Substitutions in a minibinder against deoxyribose-phosphate aldolase

A valine, flanked by a proline and a glycine on a surface loop, marked one end of our site on deoxyribose-phosphate aldolase from Natranaerobius thermophilus. From there the site ran past acidic strands to a pair of helices, and across it lay a helical binder of 74 residues. Every structure here was predicted, and every statement about binding was inferred from those models, with nothing measured.

The target sequence: MTINNINSFIDHTQLKPEATPGQIEKLCQEAIDYKFKAVCVNPVHVNLAANLLKDSEVEIASVVGFPLGASATDVKEYEAKKAVEHGASEIDMVINIGLLKNEQDMEVIEDISSVVNTVPVGIVVKVIIETCLLSDEEKIKACELAKRAGAHYVKTSTGFSSSGATVEDVKIMKKTVGEKLGVKASGGIRDLETAQKMIEAGATRIGASKSVEIVKSQSN

The starting binder: QRTEVEYLIPALQKGLRRIQRQIAEVEEEAAAAEAAGPSEGSEERRRKREERHAELLTRERRAKQQLEEAQALQ

The predicted pose of the binder on its target:
């Protein structure tokens, strides 16, 4: 099936630690111009993005516990709470990968649910599982635990590890979470063909920094 | 503090609109399924759709309450 409105799947992303306010301004203006679904930024940039996007339908996603997932749970909670207070309507948190690998399933659920429960009910919470660090069994487990914890999306990658989204990982994740949760594919998605393959595999959100190039390819 | 809450209300409004769009989508799916009539598995799909609709309506009430509480604090 051909995707004709790929712009509406895209979280236009700037997560570099050296990102400047001017780069966030450009990110937000591009999201308005191309009608991207959201921008995805580090928490310190949320208030600026909220001011720039105040008259727009573009959502603001903030990362939490990013990129390592290794922050204490109460720190992730506070980070998520502050991001929403500053204008984020979506939270992209990172799973505690070490707890997952150590099979501490309830602690993984508690870490995720603490973020879910601290934000207002209309706020979307996505859980980054960092697929490149996981076995297939661990990917399935991570998605099951995120679903049990009340998350709304599972997301493949931070973009800061050795590799990003794959079609096979999106398929595994979508099969595991079923119809109630979405899948966000992120990391290394730089062209239209790759983005379309992720959507065909079951992703309903795409994290990309090359988003303008992607959508310009569709209109050609 | 002003900076800490300045954009909370817009974030809550966006969240409520998202829930309302999801409700509209489920209602459209229900209407399409009614027009199509029974088929294999249609009763199970109807039950799941009704369960999701009820969940969304509960979320909408909660989201409206949270928005009203935030507005009352300004």
């Amino acid at each position: 099936m051909t995707i004709n409105n790929i712009n509406s799947f895209i979280d236009h992303t700037q997560l570099k630690p050296e990102a400047t306010p001017g780069q966030i301004e450009k990110l937000c203006q591009e999201a308005i111009d191309y009608k991207f679904k959201a921008v995805c930024v580090n928490p310190v940039h949320v208030n600026l993005a909220a001011n720039l996007l105040k008259d727009s339908e573009v959502e603001i996603a903030s990362v939490v516990g990013f990129p390592l997932g290794a922050s204490a749970t109460d720190v992730k909670e506070y980070e998520a709470k502050k991001a929403v207070e500053h204008g984020a309507s979506e939270i992209d948190m990172v799973i505690n990968i070490g707890l997952l690998k150590n099979e501490q399933d309830m602690e993984v659920i508690e870490d995720i649910s603490s973020v879910v429960n601290t934000v207002p009910v209309g706020i979307v919470v996505k859980v980054i599982i960092e697929t490149c660090l996981l076995s297939d069994e661990e990917k399935i487990k991570a998605c099951e635990l995120a679903k049990r914890a009340g998350a709304h999306y599972v997301k493949t990658s931070t973009g800061f590890s050795s590799s990003g989204a794959t079609v096979e990982d999106v398929k595994i994740m979508k099969k595991t979470v079923g119809e109630k949760l979405g899948v966000k594919a992120s990391g290394g998605i730089r062209d239209l063909e790759t983005a379309q393959k992720m959507i065909e595999a079951g992703a309903t959100r795409i994290g990309a920094s090359k988003s303008v190039e992607i959508v310009k390819s569709q209109s050609n | 503090q002003r900076t800490e809450v300045e954009y909370l209300i817009p974030a809550l409004q966006k969240g409520l609109r998202r829930i309302q769009r999801q409700i509209a989508e489920v209602e459209e799916e229900a209407a399409a399924a009614e027009a199509a009539g029974p088929s294999e598995g249609s009763e199970e799909r109807r039950r799941k759709r009704e369960e999701r609709h009820a969940e969304l309506l509960t979320r909408e009430r909660r989201a409206k309450q949270q928005l009203e509480e935030a507005q009352a604090l300004q």

Each mutant was made from the best design so far, which I will call the template.

The first mutant combined Arg17→Trp and Arg21→Asn on the binder's first helix. Arg17 had formed a salt bridge with target Glu57, while Arg21 sat near the like charge of target Lys37. The pair scored below the template. Neither newcomer kept a steady contact, and binder Arg18 lost its bridge to target Glu90, so lost charge pairing probably outweighed any relief from repulsion.

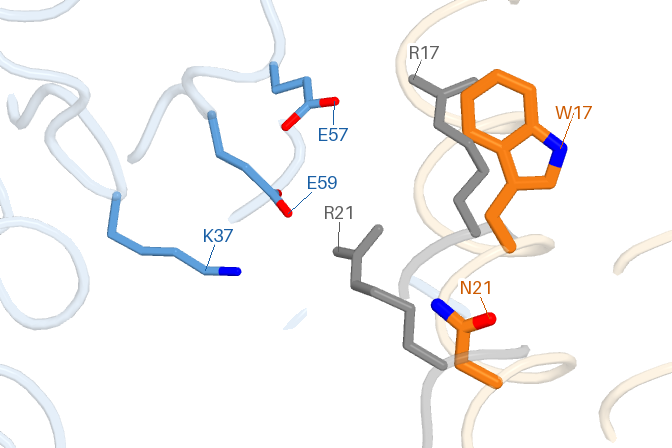
Arg17→Trp and Arg21→Asn, with old side chains gray, new ones orange, and target Lys37, Glu57 and Glu59 blue. The close-ups each come from a single predicted structure, whose polar contacts are dashed; the text follows the consensus of the predictions, so the two can differ.

Tyr7→Ala, on the same helix, removed a ring that lay against target Asn47, Ala50 and Asn51 and hydrogen-bonded to Asn51. Predicted binding was far weaker. The alanine only grazed target Glu85, and contacts shifted elsewhere, suggesting that the ring had held this template in position.

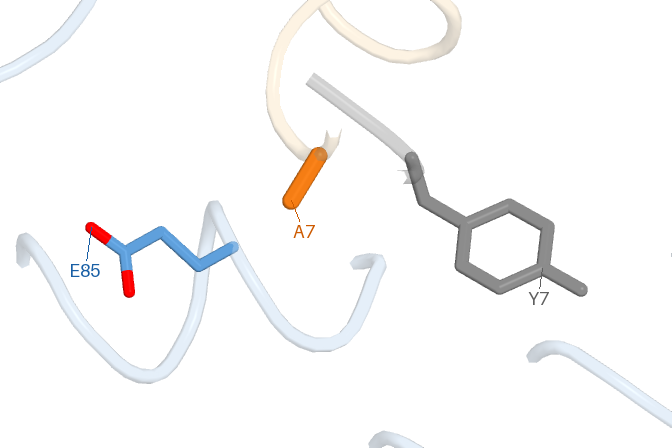
Tyr7→Ala near target Glu85, with the old binder laid onto the new pose.

On the binder's second helix, Gln66→Phe replaced a side chain that rested on target Pro120 and hydrogen-bonded to the backbone of that loop valine, Val121. This mutant scored far below the template and could not be placed reliably. Perhaps the loop could not accommodate a bulky ring with no polar group.

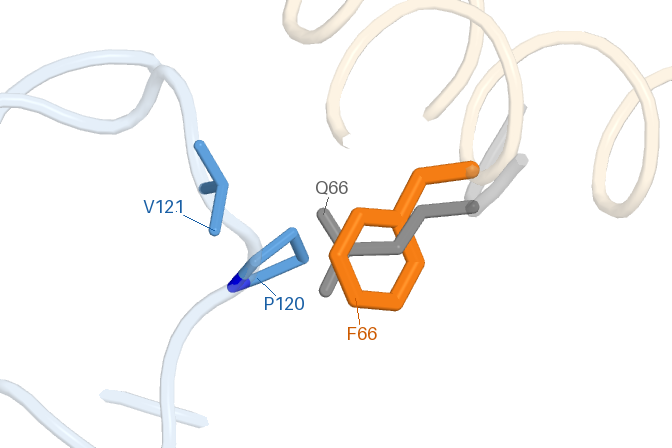
Gln66→Phe beside target Pro120 and Val121.

Glu4→Thr and Leu8→Asn came together, early in the first helix. Glu4 had paired with target Lys82, close to the like-charged Glu85; Leu8 had covered target Val84 and Glu85, with a backbone hydrogen bond to the latter. The combination was predicted to be very harmful, leaving no trustworthy pose. The lost charge, the lost hydrophobic surface, or both could have been responsible.

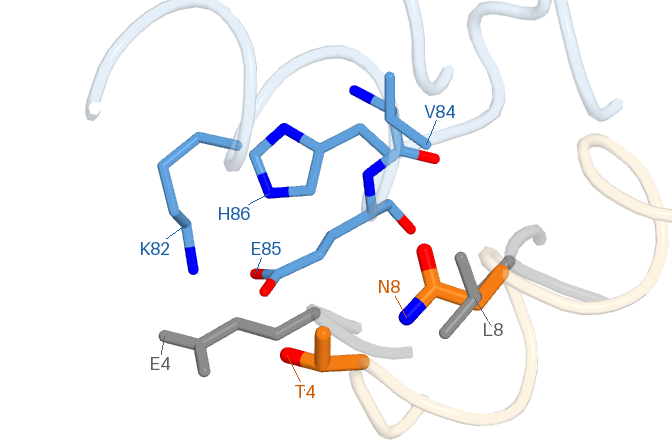
Glu4→Thr and Leu8→Asn with target Lys82, Val84, Glu85 and His86.

Tyr7→Ile exchanged the ring on target Asn47, Ala50 and Asn51 for a branched hydrocarbon. Predicted binding was much weaker, and the binder's position became uncertain. Hydrophobicity alone apparently could not replace the tyrosine's reach and flat face.

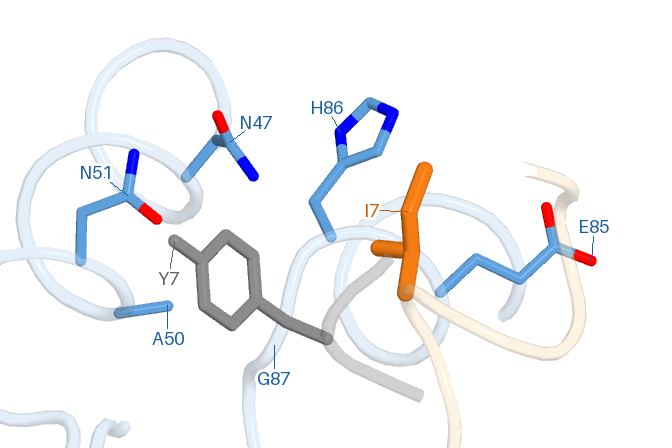
Tyr7→Ile among target residues including Asn47, Ala50 and Asn51.

Midway along the first helix, Lys14→Arg altered a residue that touched target Glu59 and hydrogen-bonded to the backbone of target Val58. It scored above the template and took its place. The arginine bonded to the target backbone at Leu53, Ser56 and Val58 and leaned on Ser89. Its broad guanidinium group could probably reach several carbonyls more readily than lysine's amine.

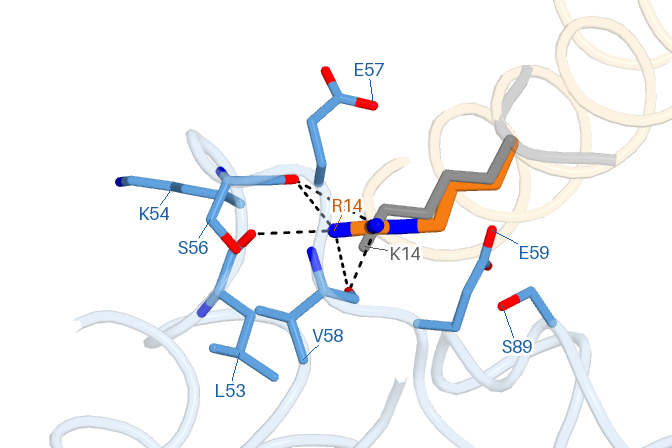
Lys14→Arg with target residues including Leu53, Ser56, Val58 and Ser89.

Ala63→Met lengthened a second-helix residue that only brushed target Val121. The mutant scored far below the template, with no dependable model of the complex. Crowding was possible, but the contacts did not establish a cause.

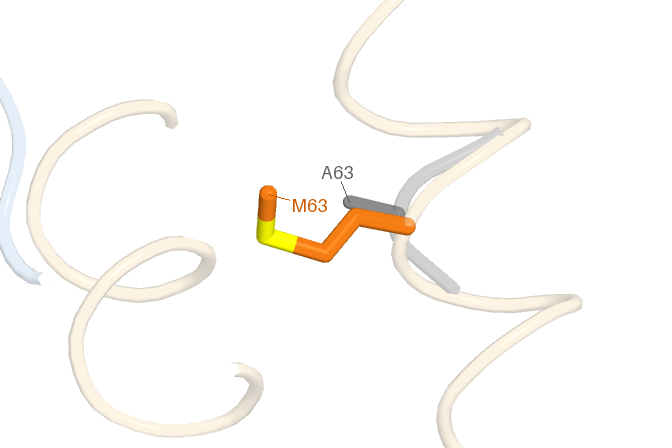
Ala63→Met, with the old binder laid onto the new pose and no target residue near enough to draw.

Next came Glu4→Phe, where the glutamate in this template made only glancing contact with target Glu85. It was predicted to be harmful. The phenylalanine settled against Glu85, but binder Tyr7 came away from target Ala50 and Asn51, so the new contact may have displaced more useful ones.

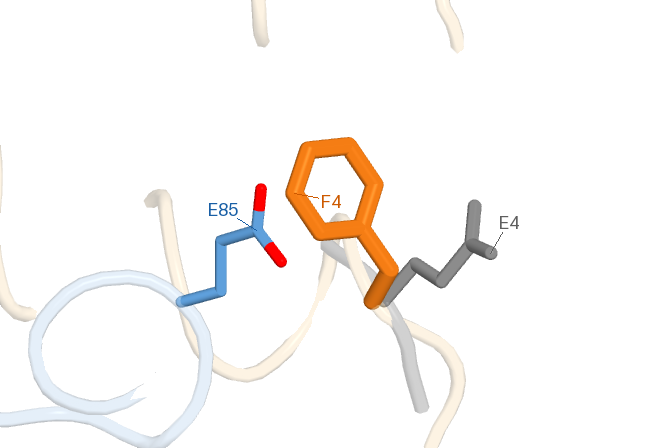
Glu4→Phe beside target Glu85.

Ala36→Ser added a hydroxyl at the far end of the first helix, where the alanine had no lasting target contact. Predicted binding was about the same. The serine also stayed clear of the target, which likely explained this, although binder Arg21 lost a salt bridge to target Glu59.

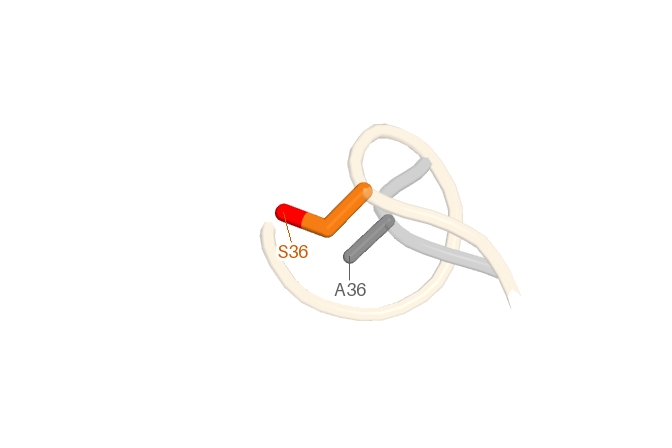
Ala36→Ser, with no target residue near enough to draw.

In the binder's second helix, Arg59→Trp replaced a residue that lay against target Val121 and hydrogen-bonded to its backbone. The substitution was predicted to be harmless, with no real gain, and the template stayed. Tryptophan kept the packing without the hydrogen bond, suggesting that the bond was dispensable.

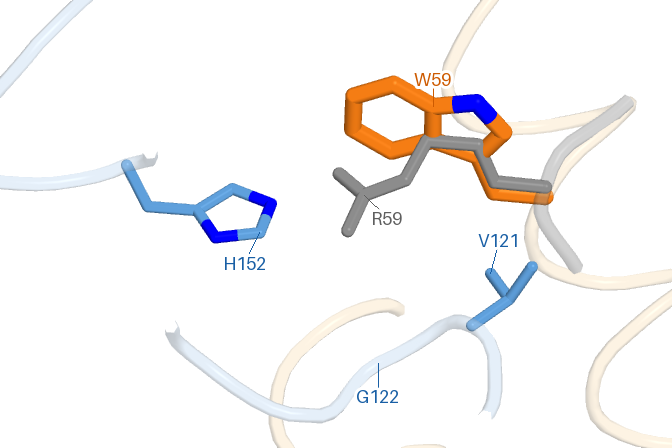
Arg59→Trp near target Val121, Gly122 and His152.

Tyr7→Lys and Leu8→Val changed neighbors. The tyrosine had by now added target His86 to its contacts, and the leucine still covered target Val84 and Glu85. Predicted binding was far weaker, and no convincing pose emerged. A flexible cation and a shorter, less helix-friendly residue plausibly spoiled the packing, though their effects could not be separated.

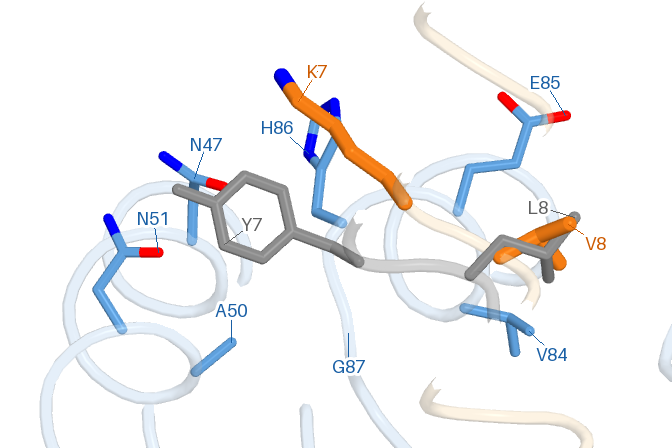
Tyr7→Lys and Leu8→Val with target residues including Asn47, Ala50, Val84 and Glu85.

Arg59→Gln put a neutral amide where the binder's arginine had touched target Val121 and bonded to its backbone. It scored slightly above the template and was carried forward. Glutamine retained only the packing, and binder Arg18 came near the like-charged target Arg205. Those contacts did not explain the small gain.

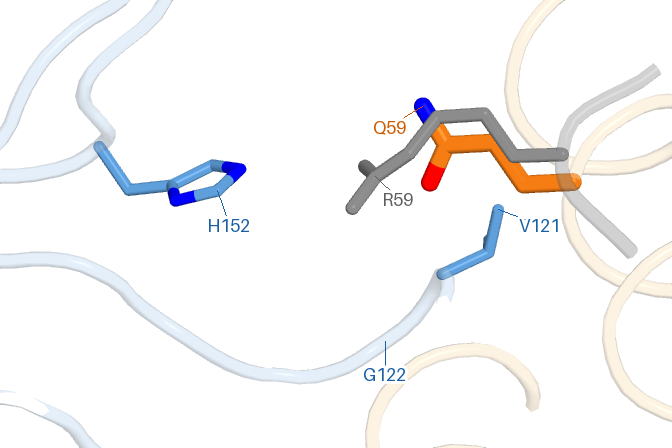
Arg59→Gln near target Val121, Gly122 and His152.

Arg2→Leu, in the binder's opening loop, was paired with Pro10→Leu in the first helix. Neither old residue had touched the target consistently. Together they were predicted to be helpful, and this mutant became the template. Leu10 rested on target Lys54, while Leu2 skimmed target Asn51 and Lys54. Added packing and the removal of a helix-straining proline were both plausible reasons, but neither substitution was tested alone.

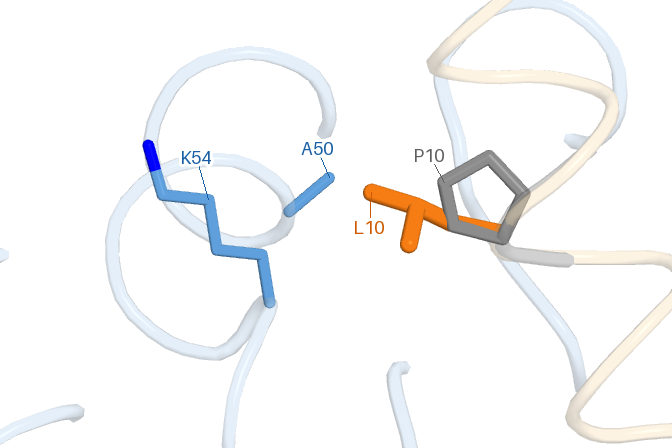
Pro10→Leu beside target Ala50 and Lys54.

Tyr7→Ala was then made in this template, removing the ring from target Asn47, Ala50, Asn51 and His86. The mutant scored about level with it. Alanine kept the His86 contact, while binder Leu2 moved onto target Ala50 and Asn51 and made a backbone hydrogen bond to Asn47. The leucine apparently covered for the missing ring, softening a substitution that had earlier been so costly.

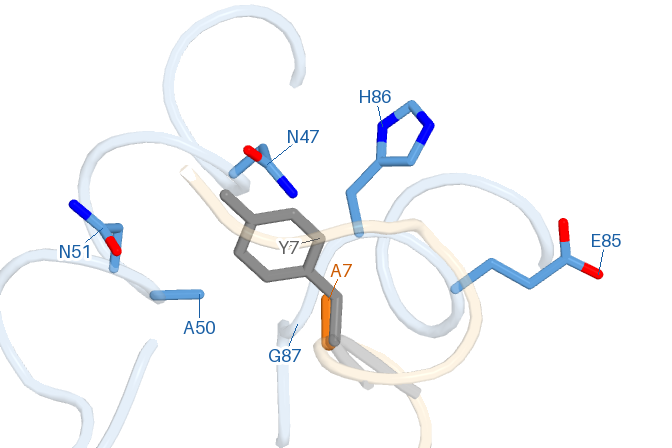
Tyr7→Ala with target residues including Asn47, Ala50, Asn51 and His86.

The template kept its tyrosine, and another mutant combined Tyr7→Ala with Ala63→Ser, removing the same ring and changing an alanine at the edge of target Val121. Predicted binding was essentially unchanged. Binder Leu2 filled in again, and Ser63 just reached the valine, presumably small enough to fit where methionine had not.

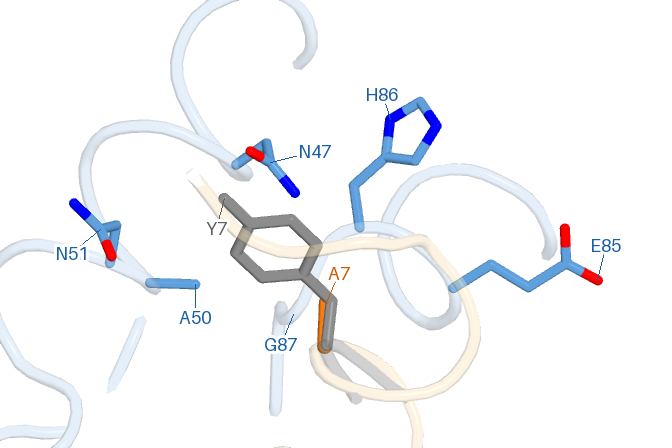
Tyr7→Ala in the double mutant, near target residues including Asn47, Asn51 and His86.

Tyr7→Ser and Gln66→Ala removed both that ring and the glutamine's hold on target Pro120 and Val121. This mutant scored slightly below the template. Ser7 hydrogen-bonded to target Asn47 and touched His86, and binder Leu2 again covered target Ala50 and Asn51. Ala66 made no stable contact, a possible source of the small loss, though it was not isolated.

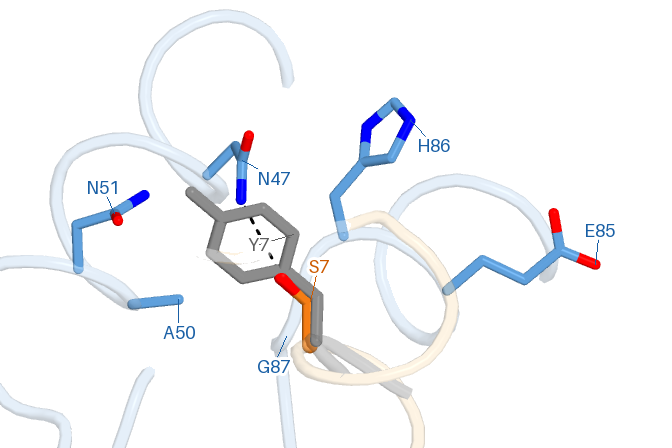
Tyr7→Ser with target residues including Asn47, Ala50, Asn51 and His86.

Gln66→Trp placed an indole where the glutamine had met target Pro120 and the Val121 backbone. It was predicted to be harmful. Tryptophan kept the proline contact but lost the hydrogen bond, and binder Arg18 lost its salt bridges to target Glu59 and Glu90. As with phenylalanine, bulk here seemed to disturb the wider interface.

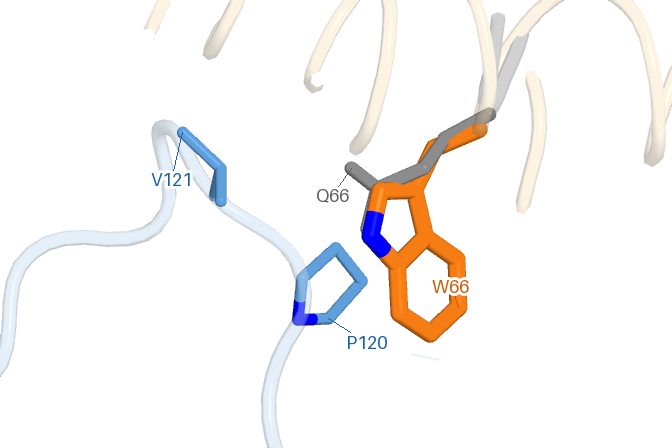
Gln66→Trp beside target Pro120 and Val121.

Ile19→Met changed a first-helix residue nestled against target Val121 and Gly122. Predicted binding was weaker. Methionine touched the same residues, but binder Leu10 left target Lys54, and binder Arg18 lost a hydrogen bond to the target's Ser89 backbone. The longer side chain may have nudged the helix out of place.

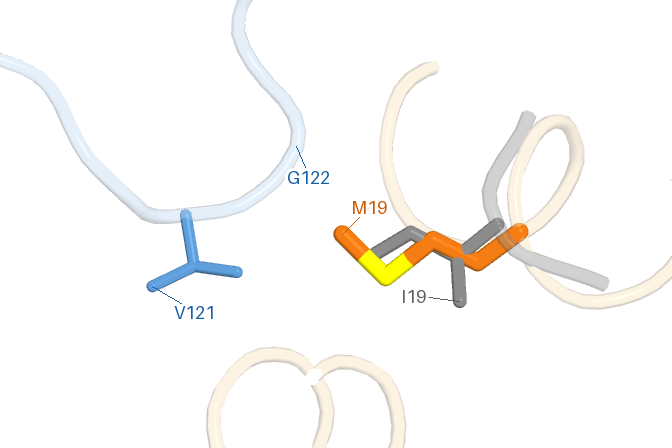
Ile19→Met beside target Val121 and Gly122.

The best design of the series therefore carried Arg2→Leu, Pro10→Leu, Lys14→Arg and Arg59→Gln, and it scored far above the starting binder.

Its sequence: QLTEVEYLILALQRGLRRIQRQIAEVEEEAAAAEAAGPSEGSEERRRKREERHAELLTQERRAKQQLEEAQALQ

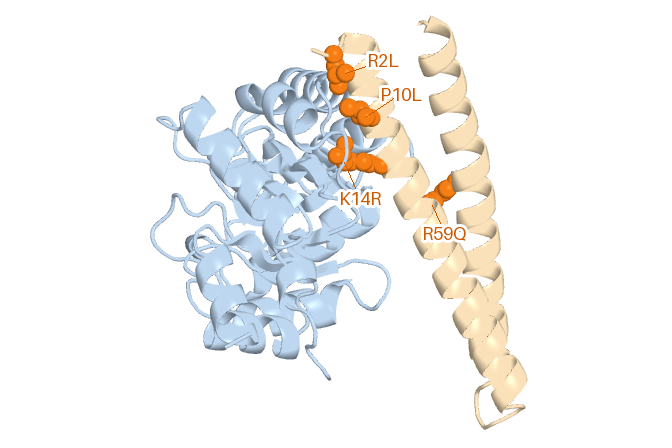
The whole final complex, with the target pale blue, the binder pale orange, and side chains that differ from the start as orange spheres.

So what did this target want from a binder? The predictions favored a first helix presenting arginines to exposed backbone and acidic side chains: Arg14 to the target backbone from Leu53 to Val58, and Arg18 and Arg21 to the patch of target Glu57, Glu59 and Glu90. They also favored hydrophobic cover, with binder Leu8 on target Val84, Leu10 on target Lys54, and isoleucine over methionine at binder position 19. Target Ala50 and Asn51 seemed to need a partner, either binder Tyr7 or, in its absence, Leu2.

On the binder's second helix, facing the loop valine, the models preferred glutamine at 66 and a small residue at 63, while 59 was permissive, with a slight edge for glutamine. They disfavored aromatic rings at binder positions 4 and 66, methionine at 63, and removing Tyr7 with nothing to take its place.